# Side-chain replacements in a minibinder against FabZ

The starting design was a 63-residue minibinder with three helices, modelled against the strands of bacterial 3-hydroxyacyl-[acyl-carrier-protein] dehydratase FabZ. All structures and outcomes here were computed, and none was measured experimentally.

Target sequence: MITLDIQEIQKILPHRYPMLLVDRVVELEPMKRAVGIKNITFNEPQFMGHFPGNPIMPGVLLIEAMAQVGGVTLLYPEENRGKIAVFGKIDKVRFRRPIKPGDQLVTTAVITKIKGNMGVAHCEGTVDGEPACEGDFFFALAENKQ

Starting design: GLTPAERREAYRKMSSLVTKLKKIGYDVDKLSPEDKELYNEQVLLLPELDPESSDAIFSQIFN

Co-folded model of the target and the binder:
Amino acid sequence: MITLDIQEIQKILPHRYPMLLVDRVVELEPMKRAVGIKNITFNEPQFMGHFPGNPIMPGVLLIEAMAQVGGVTLLYPEENRGKIAVFGKIDKVRFRRPIKPGDQLVTTAVITKIKGNMGVAHCEGTVDGEPACEGDFFFALAENKQ
Amino acid sequence: GLTPAERREAYRKMSSLVTKLKKIGYDVDKLSPEDKELYNEQVLLLPELDPESSDAIFSQIFN
């Protein structure tokens, strides 16, 4: 069973602080499935503005966190290292409960369709074992020409 | 952002690439060098497509 710590994740995902939103990968089947963890802490910069006196994790950053777990399973293979995943659309997004500092988001990302470098990932996020957010991410992999 | 004309052209190019990819089993590495370059450019524009064009591209790929 493949697991990744933050140093290993940074070799796979191009994202960096404050936009790297996966702390640990606890299950990984490359190109098929990944389970990732993001700890939601009060020290994160979005809580200065979202919302003063009432810190709630922005839904758009939950979407991004889930997408990054999908990115790990896609970019882990050596032939995909250095590529970028472009999400052309996101369908069926639901937020089922607010997520706040002190919560741990556990995302399961499953590749449900794949045609070469293009596909769909279904992501489900939980907090305390309860459904919290989900969505279907339509993606294409491209070379990063940097 | 793209102008409406630029969005239509991006759609046409991506749709043409998907047609070529179908013929070669979606193996991007088998595209000509010119088409590989076009693929990588046009993938970056996917978020710029209008919703109907985006839906059409992904439907073309998976249906």

On binder helix 2, Y39 and N40 hydrogen-bonded to the target backbone at L141 and E143, respectively, while E37 paired with target K145. On helix 3, D55 formed a salt bridge with target K89, and F58, I61 and F62 covered a surface that included target K115, M118, V120 and F138. Binder loop residues Y26 and V28 rested near target K115 and N117.

Each mutant was built from, and compared with, the working design, meaning the best design up to that point.

## P47L+F62Y

Binder P47, in helix 2, touched target V86, while F62 lay against target K113, K115, G119 and V120. Carrying P47L+F62Y, the modelled complex appeared far less stable than the starting one. The mutant could not be placed reliably on FabZ, and this pairing could not separate the effects of its replacements.

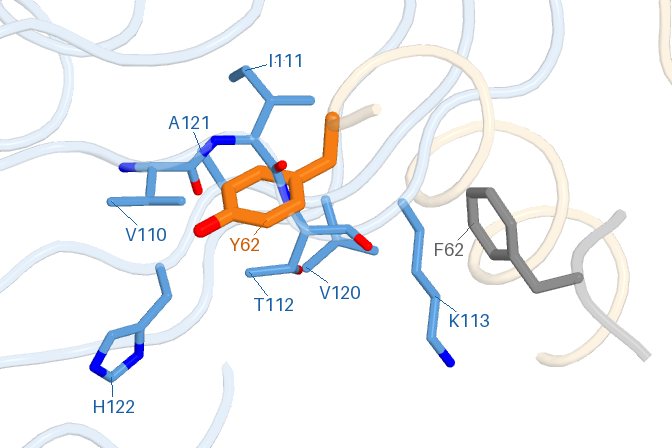
F62Y, overlaid on the earlier pose near target K113, V120 and H122, with the old side chain gray, the new one orange and target residues blue. Only one of the repeated predictions is pictured each time, with dashes for its possible hydrogen bonds; the text goes by what most predictions agree on, which may be fewer bonds.

## Y39T

Binder Y39 reached from helix 2 to hydrogen-bond with the backbone of target L141. Against the working design, the predicted binding of Y39T was judged far worse. No dependable pose emerged. Threonine also carries a hydroxyl, but probably holds it too close to the helix to span the same gap.

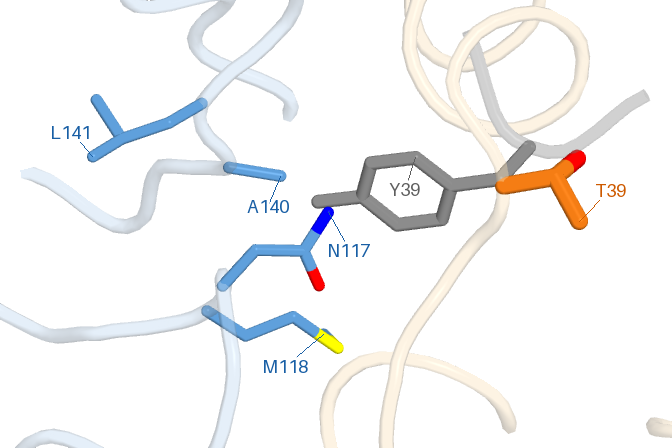
Y39T beside target N117, M118, A140 and L141.

## F62Y

This mutant added only a hydroxyl to binder F62, the ring lying over target G119 and V120. F62Y was predicted to be strongly affinity-lowering. Its placement was uncertain, and the result showed that F62Y could cause a large loss without P47L. The site may lack the room or the hydrogen-bond partner that a buried hydroxyl needs.

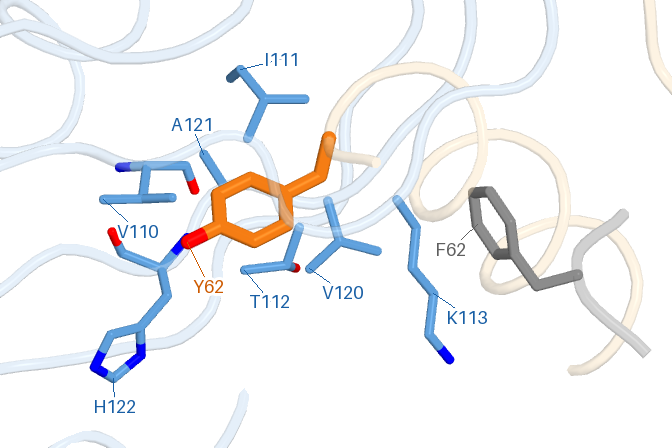
F62Y, overlaid on the earlier pose, with target I111, K113, V120 and H122.

## D55N

Binder D55, the salt-bridge partner of target K89, became neutral asparagine. With D55N in place, the target was predicted to be engaged far worse than by the working design. There was no trustworthy pose to inspect. In this particular background, the charge pair may have helped hold helix 3 in position.

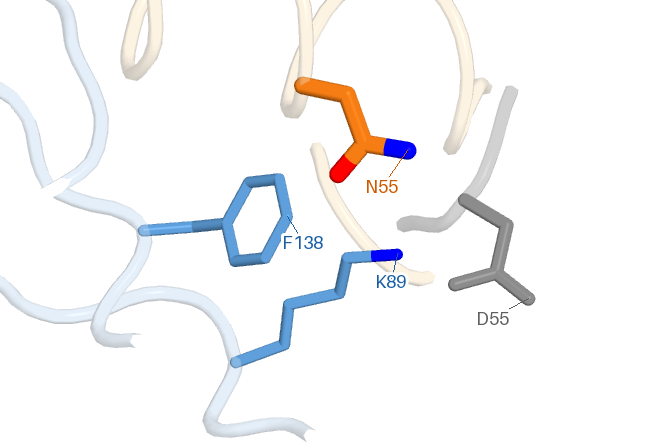
D55N, overlaid on the earlier pose, with target K89 and F138.

## F58W

Binder F58, in helix 3, sat against target G88, K89 and F138. F58W, when placed in the working design, favorably shifted predicted binding and was carried forward.

Tryptophan kept those contacts and reached target F139, and binder F62 now met target F138. On helix 2, V43 lost target A142 and P47 lost target V86. Glycine leaves space above a strand, so the broader ring probably filled the area around G88 well enough to outweigh these losses.

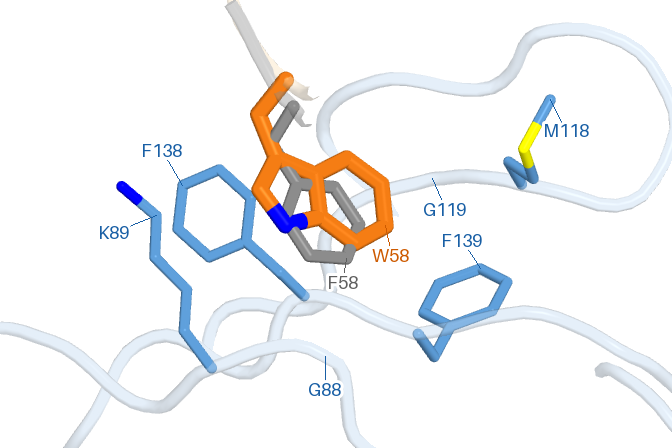
F58W among target G88, K89, M118, F138 and F139.

## Y26M+D29N

Both replacements lay in the binder's loop after helix 1, where Y26 touched target K115 and M118 and D29 had no lasting target contact. Carrying Y26M+D29N, the modelled complex appeared more stable than that of the working design, and both were kept alongside F58W.

M26 retained only K115, and N29 still had no steady partner, but binder M14 and Y39 now packed against target M118. Flexible methionine may have let its neighbors settle closer, although removing the charge at position 29 could also have contributed.

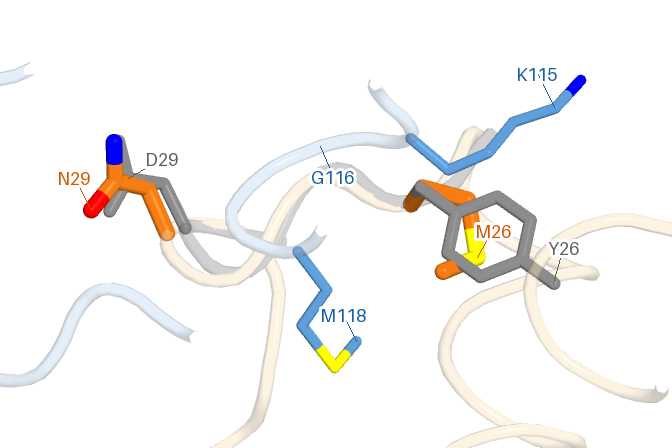
Y26M+D29N with target K115, G116 and M118.

## I61V+F62L

Near the end of helix 3, binder I61 touched target K115 and M118, and F62 spanned target K113, K115, G119, V120 and F138. The predicted binding of I61V+F62L was judged worse than the working design's.

V61 kept only M118, and L62 lost K115 and G119. Binder W58 picked up target G88 and G119, while Y39 left M118. Shrinking adjacent side chains together probably left the area around K115 poorly covered.

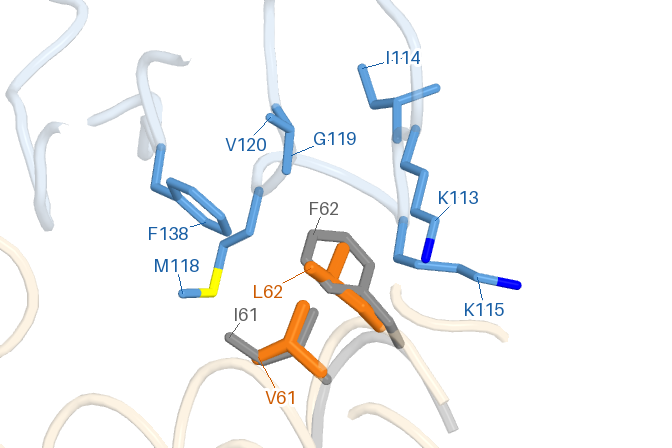
I61V+F62L with target K113, K115, M118, V120 and F138.

## L46R+I61T+F62W

Binder L46, in helix 2, rested on target G88, while I61 and F62 covered the patch around target K115. L46R+I61T+F62W was predicted to lower affinity greatly. No reliable arrangement of the complex was found. Added charge, polarity and bulk could each have disturbed nonpolar packing, and their shares could not be separated.

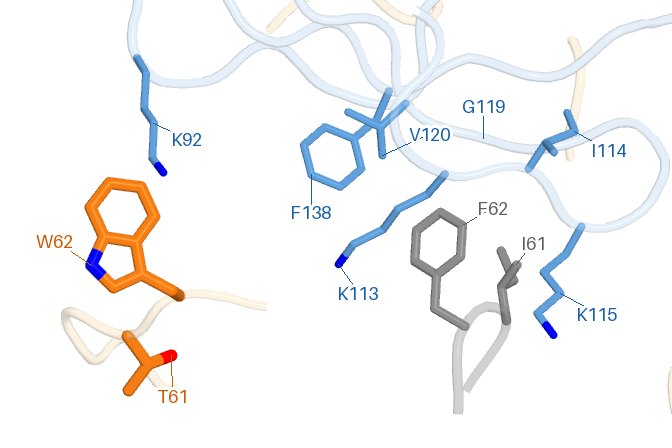
I61T+F62W, overlaid on the earlier pose, with target K113, K115, V120 and F138.

## N40D+L44A+I61V

Binder N40 bonded to the backbone of target E143, L44 in the same helix touched target V86, and I61 met target K115 and M118. With N40D+L44A+I61V in place, the target was expected to be engaged worse than by the working design.

D40 kept the hydrogen bond and added target A142, and V61 kept its partners. A44 only grazed V86 and binder L46 lost target G88, although Y39 and V43 gained contacts. Thinner packing or a negative charge near E143 could explain the decline.

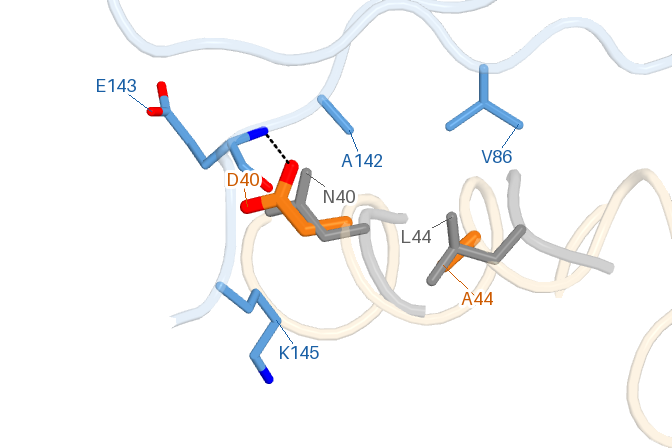
N40D+L44A with target V86, A142, E143 and K145.

## L21W+L46H

Binder L21, in helix 1, just brushed target M118, and L46 lay on target G88. Placed in the working design, L21W+L46H shifted predicted binding very unfavorably. The binder's position was left unresolved. Tryptophan may have crowded the binder's own helices, or polar histidine may have been a poor substitute for leucine over G88.

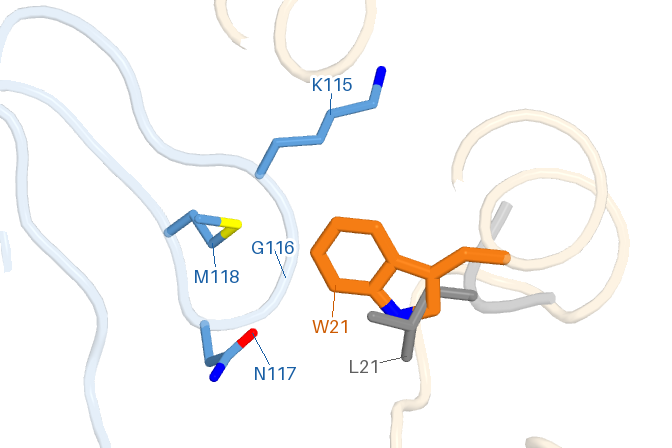
L21W with target K115, G116, N117 and M118.

## V28H+Y39S

Binder V28 touched N117 in a target loop, while Y39 packed against target M118 and bonded to the L141 backbone. Carrying V28H+Y39S, the modelled complex appeared far less stable than that of the working design.

H28 still met N117, but S39 made no persistent contact. Elsewhere, binder N40 and P47 gained contacts, while L44 lost target V86 and W58 lost M118. As with threonine, short reach at position 39 was the likely problem, though V28H may have added to it.

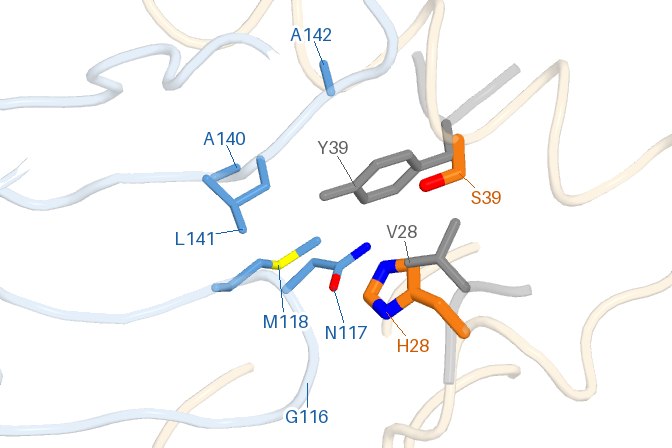
V28H+Y39S with target N117, M118 and L141.

## N40D

Here binder N40, which packed against target E143 and bonded to its backbone, was replaced alone. The computed binding of N40D was judged worse than the working design's.

D40 kept those contacts and reached target K145. Binder K36 formed a salt bridge with E143, while M14 lost target M118. The new contacts evidently did not compensate, perhaps because a carboxylate is costly to strip of water and sits poorly near a glutamate.

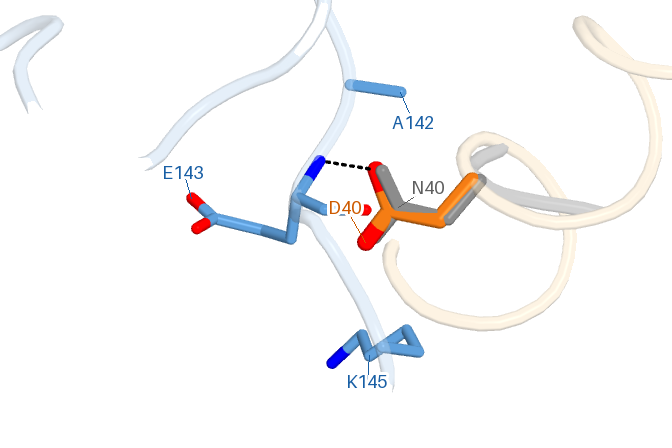
N40D beside target A142, E143 and K145.

## D50S+D55N+I61V

Binder D50 lay in a loop without a steady target partner, D55 paired with target K89, and I61 touched target K115 and M118. D50S+D55N+I61V was predicted to be affinity-enhancing, and this mutant became the working design.

N55 hydrogen-bonded to K89, V61 kept its partners, and S50 made no lasting contact. Binder Y39 lost M118. These contacts did not explain the gain. D55N alone had been very damaging in the starting design, so the earlier replacements or its companions here may have made the salt bridge dispensable.

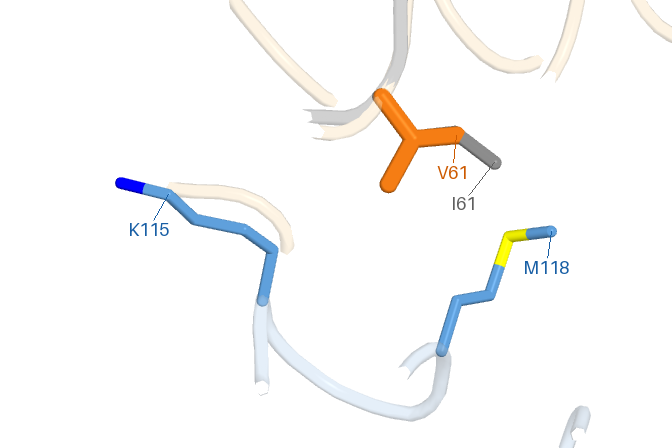
I61V beside target K115 and M118.

## L46A+F62V

Binder L46 covered target G88, and F62 filled the site around target G119, V120 and F138. With L46A+F62V in place, predicted engagement of the target was far worse than with the working design. The mutant had no credible pose. Both side chains stayed nonpolar but became smaller, suggesting that hydrophobic character without enough volume was insufficient.

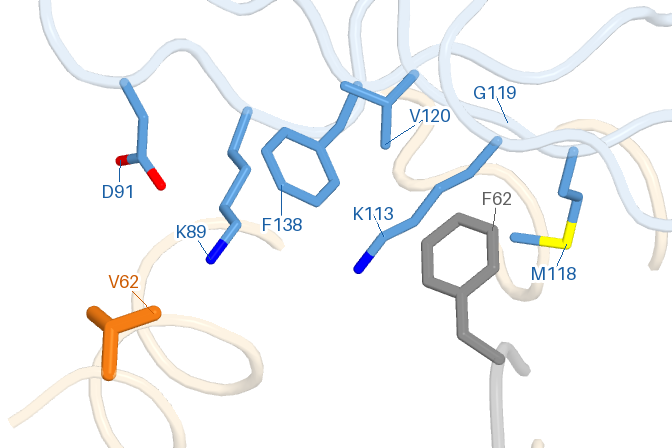
F62V, overlaid on the earlier pose, with target K113, G119, V120 and F138.

## M26L

Binder M26 leaned from its loop onto target K115. M26L, when placed in the working design, caused a large unfavorable shift in predicted binding. L26 still touched K115, so the contacts offered no explanation. One possibility is that branched leucine could not adopt the shape that methionine took in this loop.

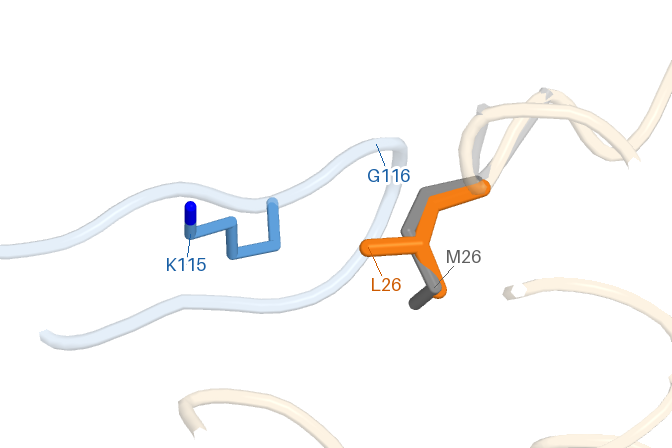
M26L beside target K115 and G116.

## N40E

Binder N40, bonded to the backbone of target E143, became a longer, acidic residue. Carrying N40E, the modelled complex appeared less stable than that of the working design.

E40 kept the bond and added target A142 and K145, but its charge lay close to that of E143. Binder P47 gained target V86 as L46 lost G88. Repulsion was a likely cause, consistent with the aspartate result.

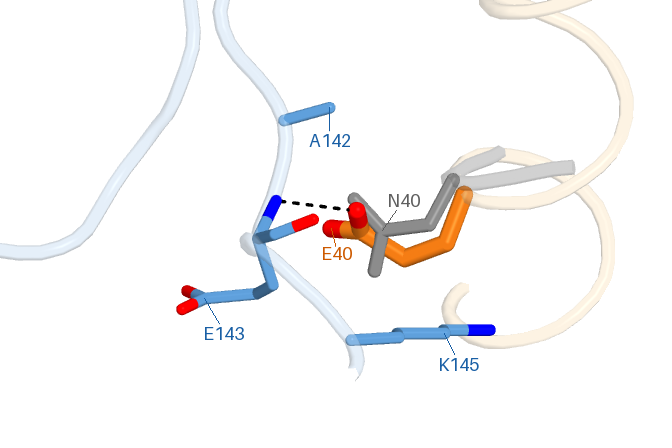
N40E beside target A142, E143 and K145.

## T19A+M26F+N40D

Binder T19, in helix 1, had no stable target contact, whereas M26 touched target K115 and N40 bonded to target E143. The predicted binding of T19A+M26F+N40D was judged worse than the working design's.

A19 gained no partner and F26 kept K115. D40 again reached target K145, with binder K36 pairing with E143 and M14 leaving target M118, while V43 gained target A142. The resemblance to N40D alone implicated aspartate without clearing the other replacements.

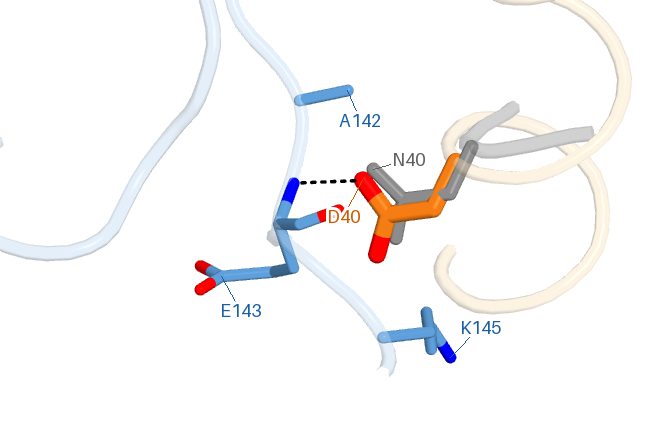
N40D with target A142, E143 and K145.

## Y39F+N55L

Binder Y39 and N55 made hydrogen bonds to the target's L141 backbone and K89, respectively. Y39F+N55L was predicted to be strongly affinity-lowering. F39 packed against target N117 and M118 without the bond, L55 had no steady partner, and binder M14 lost M118. Nonpolar contact apparently could not make up for the missing polar interactions.

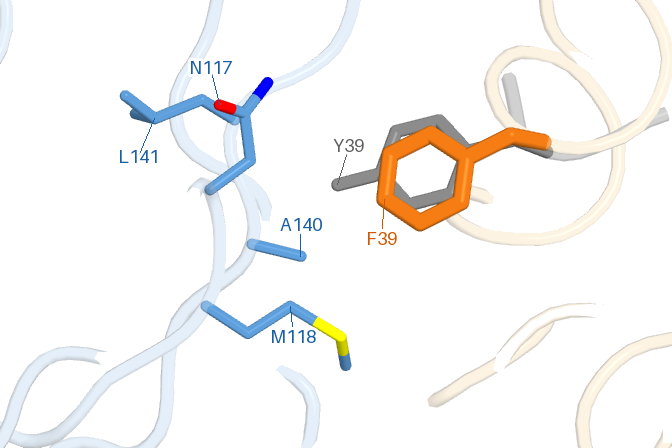
Y39F with target N117, M118, A140 and L141.

## Y39F+F62L

Binder Y39 bonded to target L141, while F62 reached across target K113, K115, G119, V120 and F138. With Y39F+F62L in place, the target was predicted to be engaged far worse than by the working design.

F39 again traded its bond for contact with target N117 and M118, L62 lost K115 and G119, and binder M14 left M118. Loosening helices 2 and 3 together probably accounted for the size of the loss.

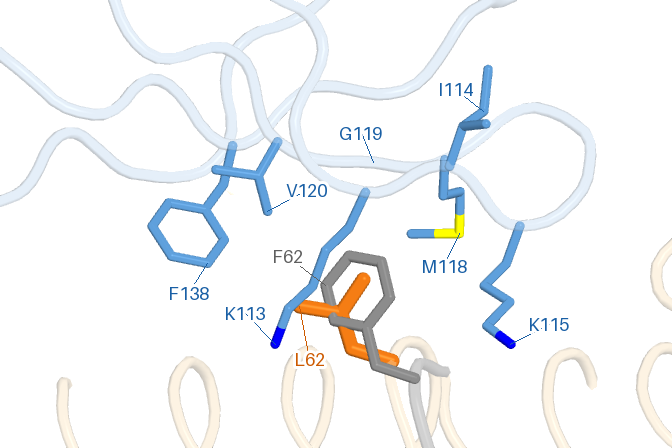
F62L with target K113, K115, G119, V120 and F138.

## The final design

The best design of the series carried Y26M+D29N+D50S+D55N+F58W+I61V. Its predicted binding was far better than the start's, and its interface was modelled with confidence.

Final sequence: GLTPAERREAYRKMSSLVTKLKKIGMDVNKLSPEDKELYNEQVLLLPELSPESSNAIWSQVFN

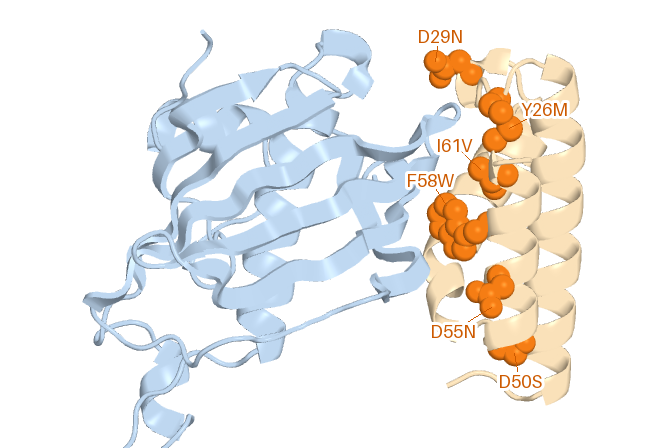
The whole final complex, with the target pale blue, the binder pale orange and side chains that differ from the start as orange spheres.

## What FabZ wants from a binder

On binder helix 3, the predictions favored well-fitted aromatic rings: tryptophan at 58 against target K89, M118, F138 and F139, and phenylalanine at 62 over target G119 and V120. Tyrosine at 62 was damaging by itself, and every combination with a larger or smaller residue there also fared worse. Position 61 accepted isoleucine or, in the final background, valine. Position 55 appeared to need a polar partner for target K89, with the need for a charge depending on the rest of the design.

On helix 2, the predictions favored hydrogen bonds to the target backbone, from tyrosine at 39 to L141 and from neutral asparagine at 40 to E143. Nonpolar V43, L44 and L46 covered target A140, V86 and G88, although none was varied alone. In the binder's loop, methionine at 26 was favored beside target K115.

The predictions argued against shortening Y39 or removing its hydroxyl, placing an acid at 40 or leucine at 26, and replacing F62. They also cautioned against judging by contacts alone, since the acids at 40 touched more of the target yet were expected to bind it less well.